Substitutions in a nanobody directed at a RimM N-terminal domain-containing protein

The target is a bacterial RimM N-terminal domain-containing protein.

Target sequence: MSLISIGIVQKPHGVRGELKIFPKTDFIKERFKKGQVVQFQLNGKTTELVIETTRMHKGSVLIKFEGLNSLNDVEFFHKGELFVPRDEMHELPRR

Starting nanobody, numbered sequentially along the chain: QVQLQESGGGLVQAGGSLRLSCAVSGITFDIPLMYWYRQAPGKQRELVAIISNSGRTKYADSAKGRFTISRDNTKNTVYLQMDNLKPEDTAVYYCNALIRGEQYWGQGTQVTVSS

Computed backbone of the complex, before any changes:
Amino acid sequence: MSLISIGIVQKPHGVRGELKIFPKTDFIKERFKKGQVVQFQLNGKTTELVIETTRMHKGSVLIKFEGLNSLNDVEFFHKGELFVPRDEMHELPRR
Amino acid sequence: QVQLQESGGGLVQAGGSLRLSCAVSGITFDIPLMYWYRQAPGKQRELVAIISNSGRTKYADSAKGRFTISRDNTKNTVYLQMDNLKPEDTAVYYCNALIRGEQYWGQGTQVTVSS
């Protein structure tokens, strides 16, 4: 299965589970929408996460994942990379 | 130590149902995210369903409408109700918990769906 990188986790933002993301895509609204399942990779391990919210804050992209509601839930995510499957719906923008 | 134990697998005719359970031990708090995965012979492990500690769920397309993930936090147990089973659902089913960035896996339970 082919994967496309969409961002790298930089650091937690606040204490309610938000993460500051360095985006690796120009299609932020499309790739980081609510309900999108992403693959999170860190230290050779892969985990599926579901995007709950995405917002812009002072020029930064902030993402919160469903179920991860505190700093403790996300404090070890630094340098993790977010991927989505390469698929035709995301690769065919002229529809 | 955190341990996950699946049960409830077995042999079932196509169109039938099974309920899988995953008991989690070694934990004194609610687990933020729990998962069911499956792996058929010769295939990569694939996500089936996700459930959060608040009960929000997400399903893979192959499971949507036929499978229901649920949890009982008082028993630290997650369930997968599988209805209208098809031969394609034949796989080893694994539960998984994500806790503070670490994944914990069960040993798996075999589900075999005969035509």
């Amino acid at each position: 299965m082919s994967l496309i990188s969409i961002g790298i986790v930089q650091k937690p933002h606040g204490v309610r589970g938000e993460l500051k993301i360095f985006p690796k895509t120009d299609f932020i609204k499309e790739r980081f929408k609510k309900g999108q399942v992403v693959q999170f990779q860190l230290n050779g391990k892969t985990t599926e996460l579901v995007i709950e919210t995405t917002r812009m804050h002072k020029g930064s992209v902030l993402i919160k994942f469903e179920g991860l509601n505190s700093l403790n839930d996300v404090e070890f995510f630094h340098k993790g990379e977010l991927f989505v499957p390469r698929d035709e719906m995301h690769e065919l923008p002229r529809r | 130590q955190v341990q996950l134990q699946e049960s409830g697998g077995g042999l079932v005719q196509a169109g039938g149902s099974l309920r899988l359970s995953c008991a989690v031990s070694g934990i004194t708090f609610d687990i933020p995210l729990m998962y069911w995965y499956r792996q058929a012979p010769g295939k990569q492990r694939e996500l089936v369903a996700i459930i959060s500690n608040s009960g929000r769920t997400k399903y893979a397309d192959s499971a949507k409408g036929r499978f229901t993930i649920s949890r009982d936090n008082t028993k630290n147990t997650v369930y997968l109700q599988m209805d209208n089973l098809k031969p394609e659902d034949t796989a080893v089913y694994y539960c998984n918990a994500l806790i503070r960035g670490e994944q914990y896996w069960g040993q798996g339970t075999q589900v075999t769906v005969s035509s």

All structures and binding effects described here are computed predictions, not measurements.

1. The p.Tyr35Trp mutant is built from the starting nanobody, the first parent, and is predicted to be much the weaker binder. In the parent, CDR1 residue Tyr35 rests against target Thr47 and Glu48 and hydrogen-bonds to the Glu48 backbone. The mutant has no reliable binding pose, perhaps because the bulkier indole cannot reproduce that bond, and it is set aside.

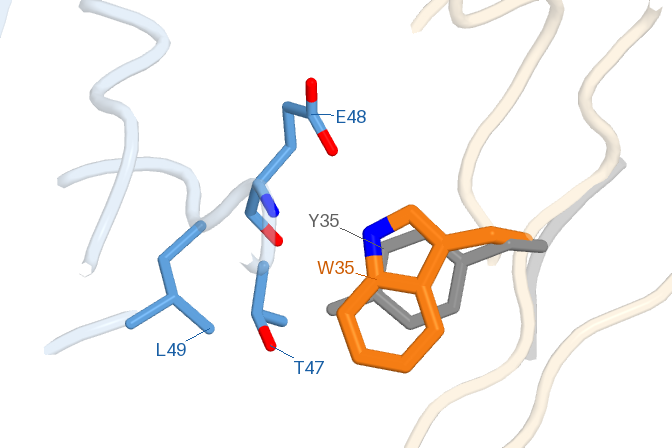
The p.Tyr35Trp substitution overlaid on the parent's pose, with the old side chain gray, the new one orange, and target Thr47, Glu48 and Leu49 blue. Only one of the repeated predictions is pictured each time, with dashes for its possible hydrogen bonds; the text goes by what most predictions agree on, which may be fewer bonds.

2. For p.Pro32Ala with p.Arg56Gly, computation gives far weaker binding. The parent's Pro32 in CDR1 only grazes target Gly67, Leu68 and Asp73, and its Arg56 in CDR2 just reaches target Glu66. Such marginal contacts do not explain why the mutant cannot be placed reliably, and neither substitution is kept.

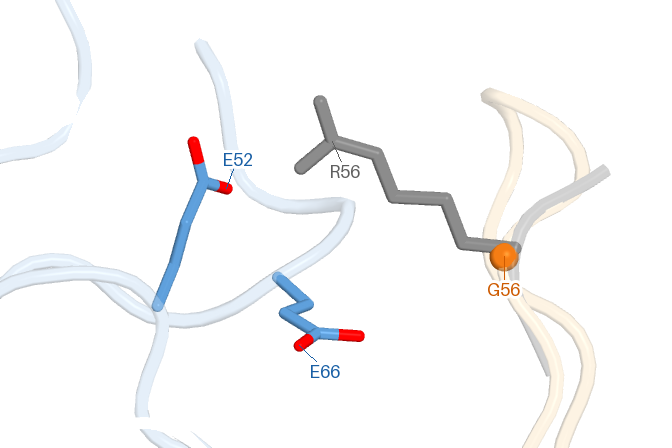
The p.Arg56Gly substitution overlaid on the parent's pose, near target Glu52 and Glu66.

3. The p.Pro32Ser mutant is expected to associate more readily than the parent. Where proline only brushed the target, serine lies against target Gly67 and hydrogen-bonds to its backbone, suggesting that a small polar residue suits this loop. Elsewhere, binder Arg56 settles against target Glu66, while binder Gln103 loses its bond to the backbone of target Thr46. This mutant becomes the parent.

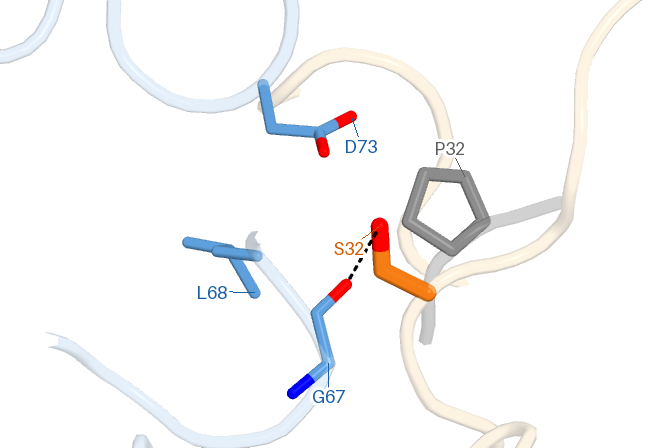
The p.Pro32Ser substitution beside target Gly67, Leu68 and Asp73.

4. Combining p.Ser32Asn and p.Tyr35Phe yields a far weaker predicted binder, with no dependable pose. The two original residues bond to the target backbone, at Gly67 and Glu48 respectively. Asparagine is larger than serine and phenylalanine lacks the tyrosine hydroxyl, so either could be responsible. The parent is retained.

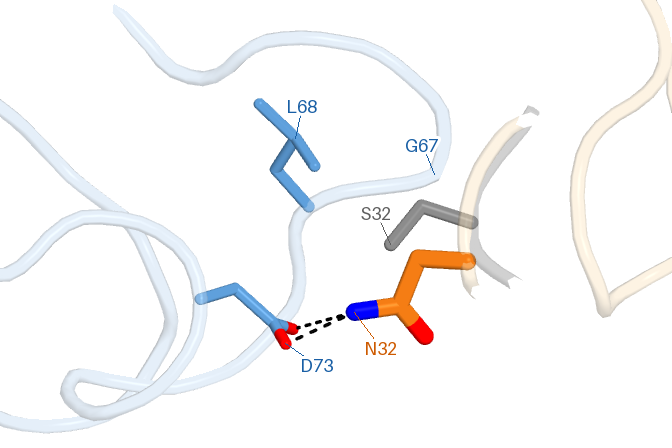
The p.Ser32Asn substitution beside target Gly67, Leu68 and Asp73.

5. Computed binding for p.Gln103Asn is much weaker. In the parent's CDR3, Gln103 touches and hydrogen-bonds to target Thr47. Asparagine keeps the amide on a chain one methylene shorter, but the mutant's placement is too uncertain to show what becomes of that contact. The parent stands.

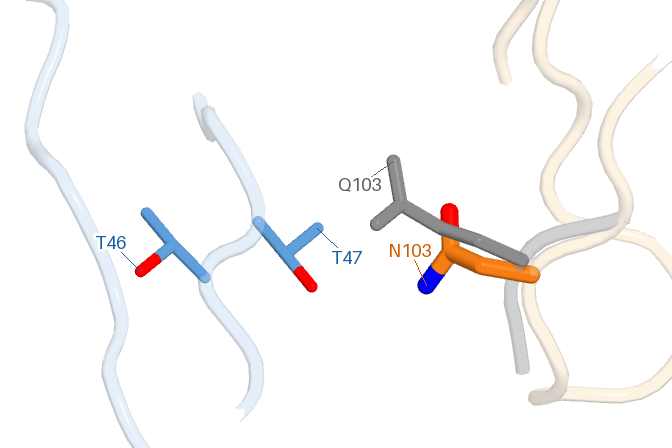
The p.Gln103Asn substitution overlaid on the parent's pose, near target Thr46 and Thr47.

6. The mutant carrying p.Leu98Ile and p.Arg100Glu is predicted to associate far less readily than the parent. Within CDR3, Leu98 normally meets target Thr47 and Arg100 meets target Asn72, but no trustworthy pose remains. Altered branching may spoil the first contact, or the new carboxylate may be repelled by target Asp73 and Glu75. Both substitutions are dropped.

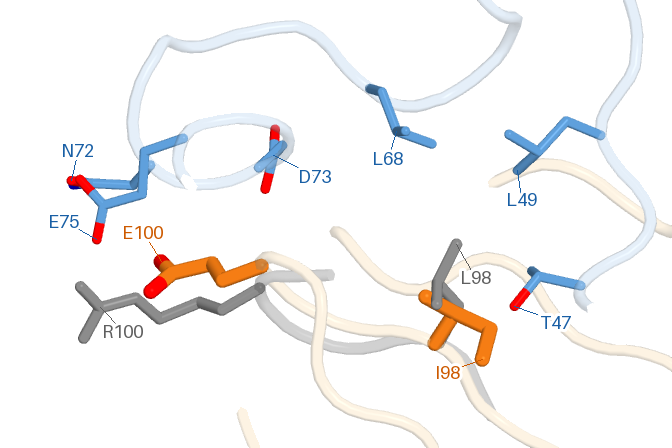
The p.Leu98Ile and p.Arg100Glu substitutions overlaid on the parent's pose, near target Thr47, Asn72, Asp73 and Glu75.

7. Made from the same parent, p.Ser32Ile is modelled as a much weaker binder and lacks a credible pose. Isoleucine puts a branched hydrocarbon where serine bonded to the backbone of target Gly67. Added bulk and the missing hydroxyl are both plausible causes, and serine stays.

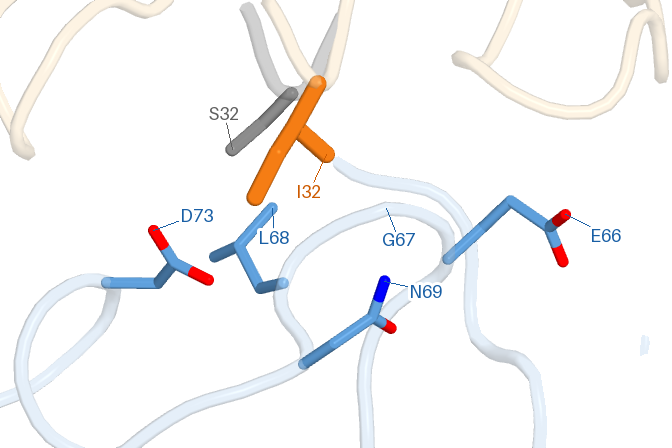
The p.Ser32Ile substitution overlaid on the parent's pose, near target Glu66 to Asn69 and Asp73.

8. For p.Leu98Asn with p.Gly101Ser, the prediction is far weaker binding. The parent's Leu98 leans on target Thr47, while its Gly101 skims target Asp73 and Phe77. The mutant cannot be positioned with confidence and is discarded. Loss of a nonpolar contact or of glycine's flexibility could account for this, but the pair does not distinguish them.

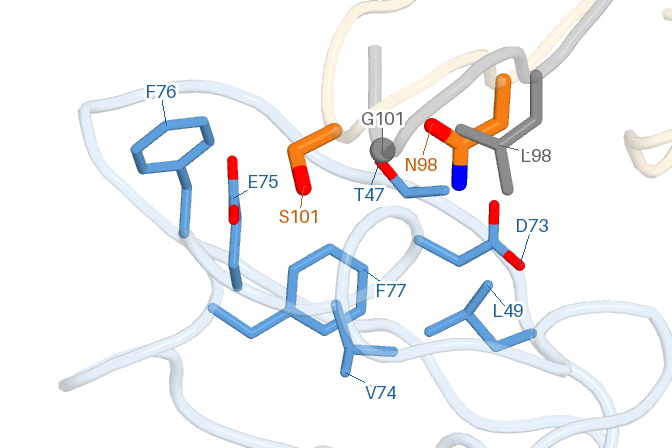
The p.Leu98Asn and p.Gly101Ser substitutions overlaid on the parent's pose, near target Thr47, Leu49 and Asp73 to Phe77.

9. With p.Arg100Tyr and p.Gly101Tyr, the nanobody is expected to associate much less readily. Two aromatic rings replace an arginine that contacted target Asn72 and a glycine that scarcely reached target Asp73 and Phe77. No reliable pose emerges, possibly because CDR3 cannot accommodate the rings against this surface. The parent is unchanged.

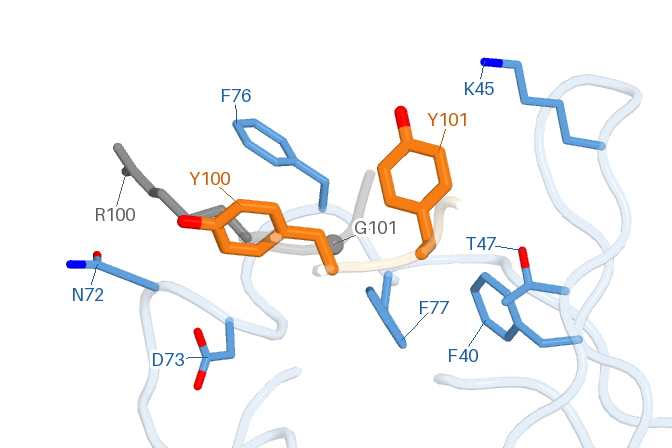
The p.Arg100Tyr and p.Gly101Tyr substitutions, with target residues including Asn72, Asp73, Phe76 and Phe77.

10. The p.Lys58Leu mutant is predicted to be a far weaker binder than its parent. In CDR2, Lys58 lies along target Gly35, Val37 and Val50 and hydrogen-bonds to the Gly35 backbone. Leucine preserves the valine contacts but loses Gly35 altogether. The site therefore appears to need a donor tip as well as a nonpolar stem, and lysine is kept.

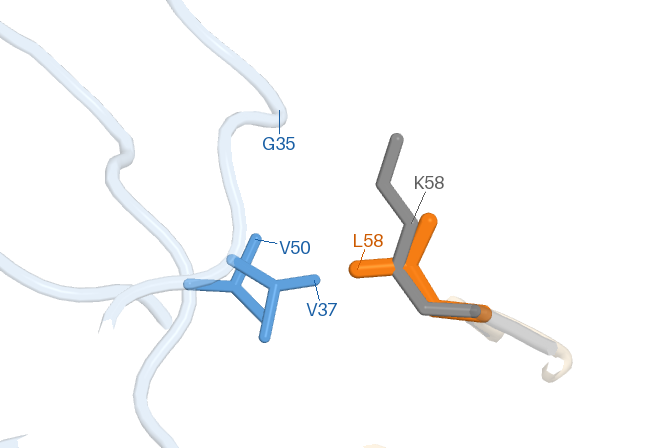
The p.Lys58Leu substitution beside target Gly35, Val37 and Val50.

11. Computation gives tighter binding for p.Arg56Thr. The arginine touched target Glu66 but held its positive charge close to target Lys34. Threonine removes that likely repulsion, keeps the Glu66 contact and adds a hydrogen bond to it. Binder Leu33 also gains contact with target Leu49 and Glu66, and binder Ile50 with target Val50. The new parent carries p.Pro32Ser and p.Arg56Thr.

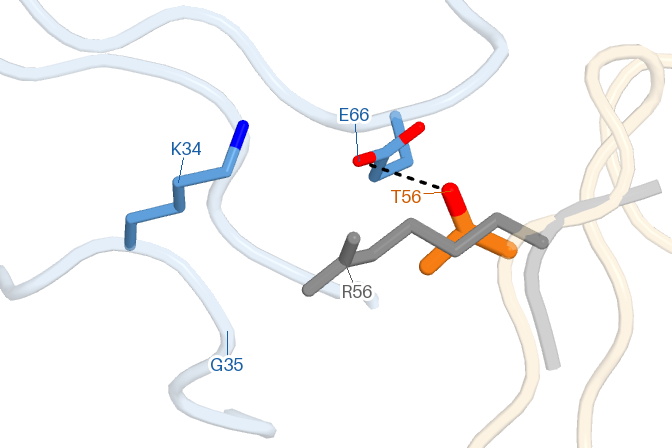
The p.Arg56Thr substitution beside target Lys34, Gly35 and Glu66.

12. Introduced into this parent, p.Gln103Asn gives a mutant predicted to associate less readily. Asparagine touches and hydrogen-bonds to target Thr47 just as glutamine does, so the contacts do not explain the decline. The mutant is not adopted.

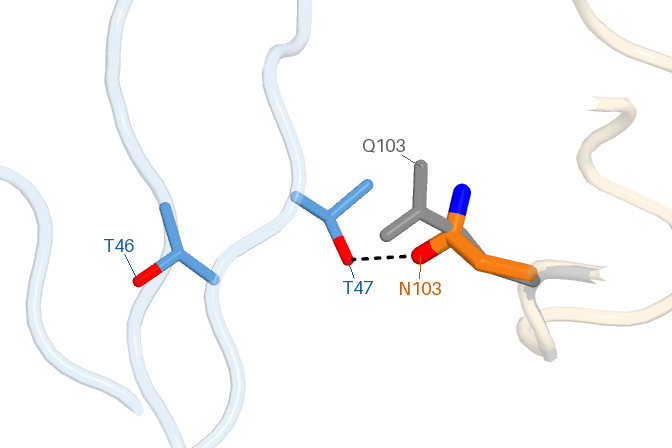
The p.Gln103Asn substitution beside target Thr46 and Thr47.

13. The p.Leu33Tyr mutant is modelled as much the weaker binder. Tyrosine retains this CDR1 residue's contacts with target Leu49 and Glu66, reaches target Val50, and bonds to the backbones of Val50 and Glu66. Binder Gln103 also regains its bond to the target Thr46 backbone. However, binder Ser32 no longer sits snugly on target Gly67, and binder Arg100 loses a hydrogen bond to target Asn72. The ring may gain its contacts by displacing other parts of the interface, and leucine stays.

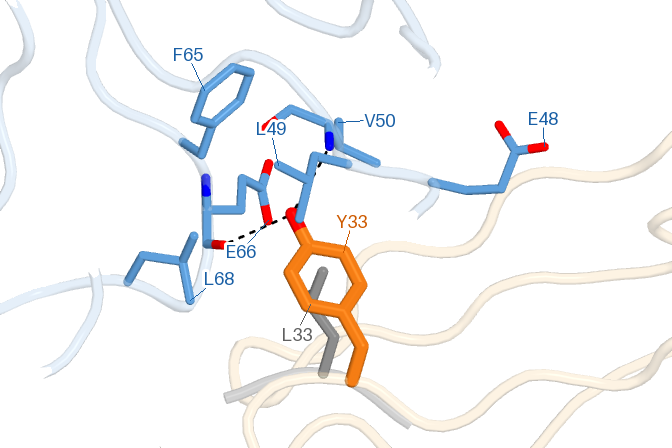
The p.Leu33Tyr substitution, with target residues including Leu49, Val50 and Glu66.

14. Computed binding is essentially unaltered by p.Met34Tyr. Neither residue at this CDR1 position makes lasting contact with the target. Neighbouring binder Leu33 loses its contacts with target Leu49 and Glu66, apparently at little cost. The parent keeps methionine.

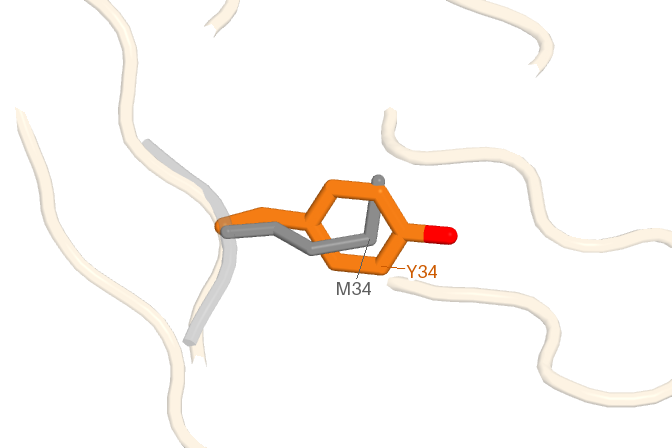
The p.Met34Tyr substitution, with no target residue close enough to be drawn.

15. The mutant combining p.Phe29Ser and p.Gln103Asn is expected to associate more readily than the parent. Binder position 29, in CDR1, has no persistent target contact before or after. Binder Asn103 maintains the contact and hydrogen bond with target Thr47, while binder Arg100 loses its bond to target Asn72. Since p.Gln103Asn alone is unfavourable in this same parent, the gain seems to depend on p.Phe29Ser, by itself or in combination, although the contacts do not reveal how. Both substitutions pass into the new parent.

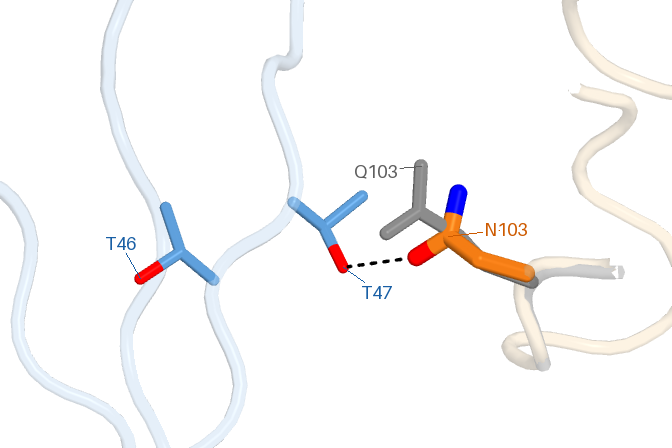
The p.Gln103Asn substitution of the double mutant, beside target Thr46 and Thr47.

16. Built from that parent, p.Ser32Tyr is a far weaker predicted binder, with no dependable pose. Tyrosine has a hydroxyl, but a large ring holds it far from the main chain, probably preventing the close approach that serine makes to target Gly67. As with isoleucine, size seems to matter, and serine is retained.

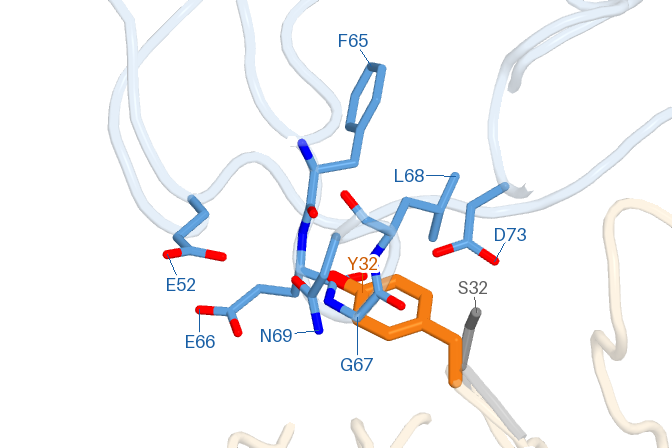
The p.Ser32Tyr substitution overlaid on the parent's pose, near target Glu52, Phe65 to Asn69 and Asp73.

17. For p.Arg100Tyr alone, computed binding is much weaker. Tyrosine rests on target Asn72 as arginine did, while binder Leu33 loses contact with target Glu66. The cost may lie in removing a positive charge near target Asp73 and Glu75, the latter being the arginine's salt-bridge partner in the starting design. The parent stands.

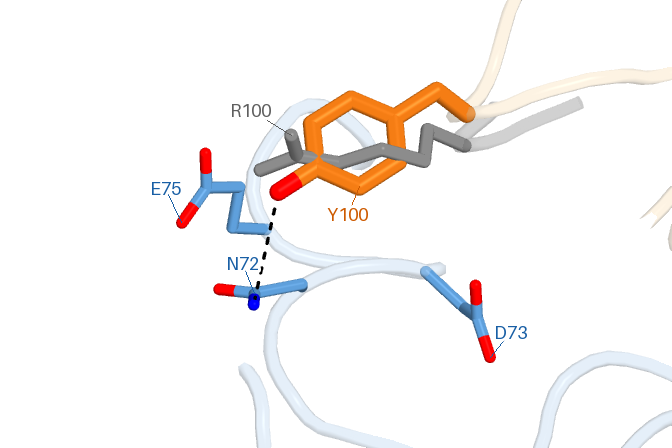
The p.Arg100Tyr substitution beside target Asn72, Asp73 and Glu75.

The best design carries p.Phe29Ser, p.Pro32Ser, p.Arg56Thr and p.Gln103Asn. It is predicted to bind far better than the starting nanobody, and its interface is modelled with confidence.

Final sequence: QVQLQESGGGLVQAGGSLRLSCAVSGITSDISLMYWYRQAPGKQRELVAIISNSGTTKYADSAKGRFTISRDNTKNTVYLQMDNLKPEDTAVYYCNALIRGENYWGQGTQVTVSS

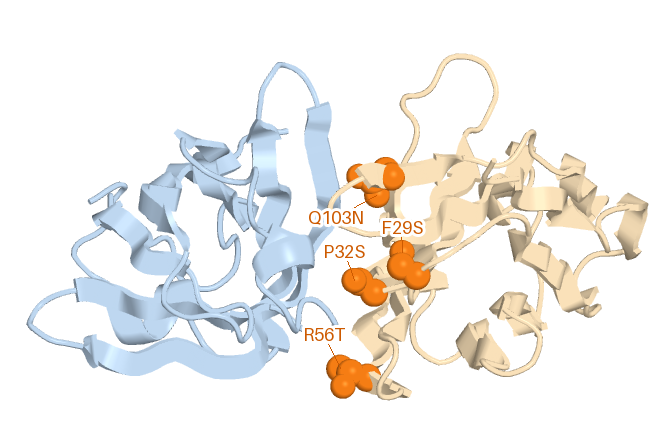
The whole final complex, with the target pale blue, the binder pale orange and the side chains that differ from the start as orange spheres.

Against this target, the predictions favour small hydroxyl-bearing residues facing its Glu66 and Gly67 loop: binder Ser32 bonds to the Gly67 backbone, and binder Ser54 and Thr56 to Glu66. They also favour keeping binder Tyr35, which bonds to the target Glu48 backbone, and binder Lys58, which covers target Val37 and Val50 while bonding to the target Gly35 backbone. Framework Tyr37 and Leu47 meet target Glu48, and binder Ile50 meets the two valines, though these three positions, like binder Ser54, are untested.

In CDR3, the favoured arrangement sets nonpolar Leu98 and an amide at position 103 against target Thr47, with positively charged Arg100 beside target Asn72. Asparagine at binder position 103 is favoured only alongside Ser29, so a residue without steady target contact can still matter. The predictions argue against bulky residues at binder position 32, tyrosine at 33 or 100, tryptophan at 35 and leucine at 58, and probably against a positive charge at 56, near target Lys34. Additional hydrogen bonds alone do not ensure tighter predicted binding.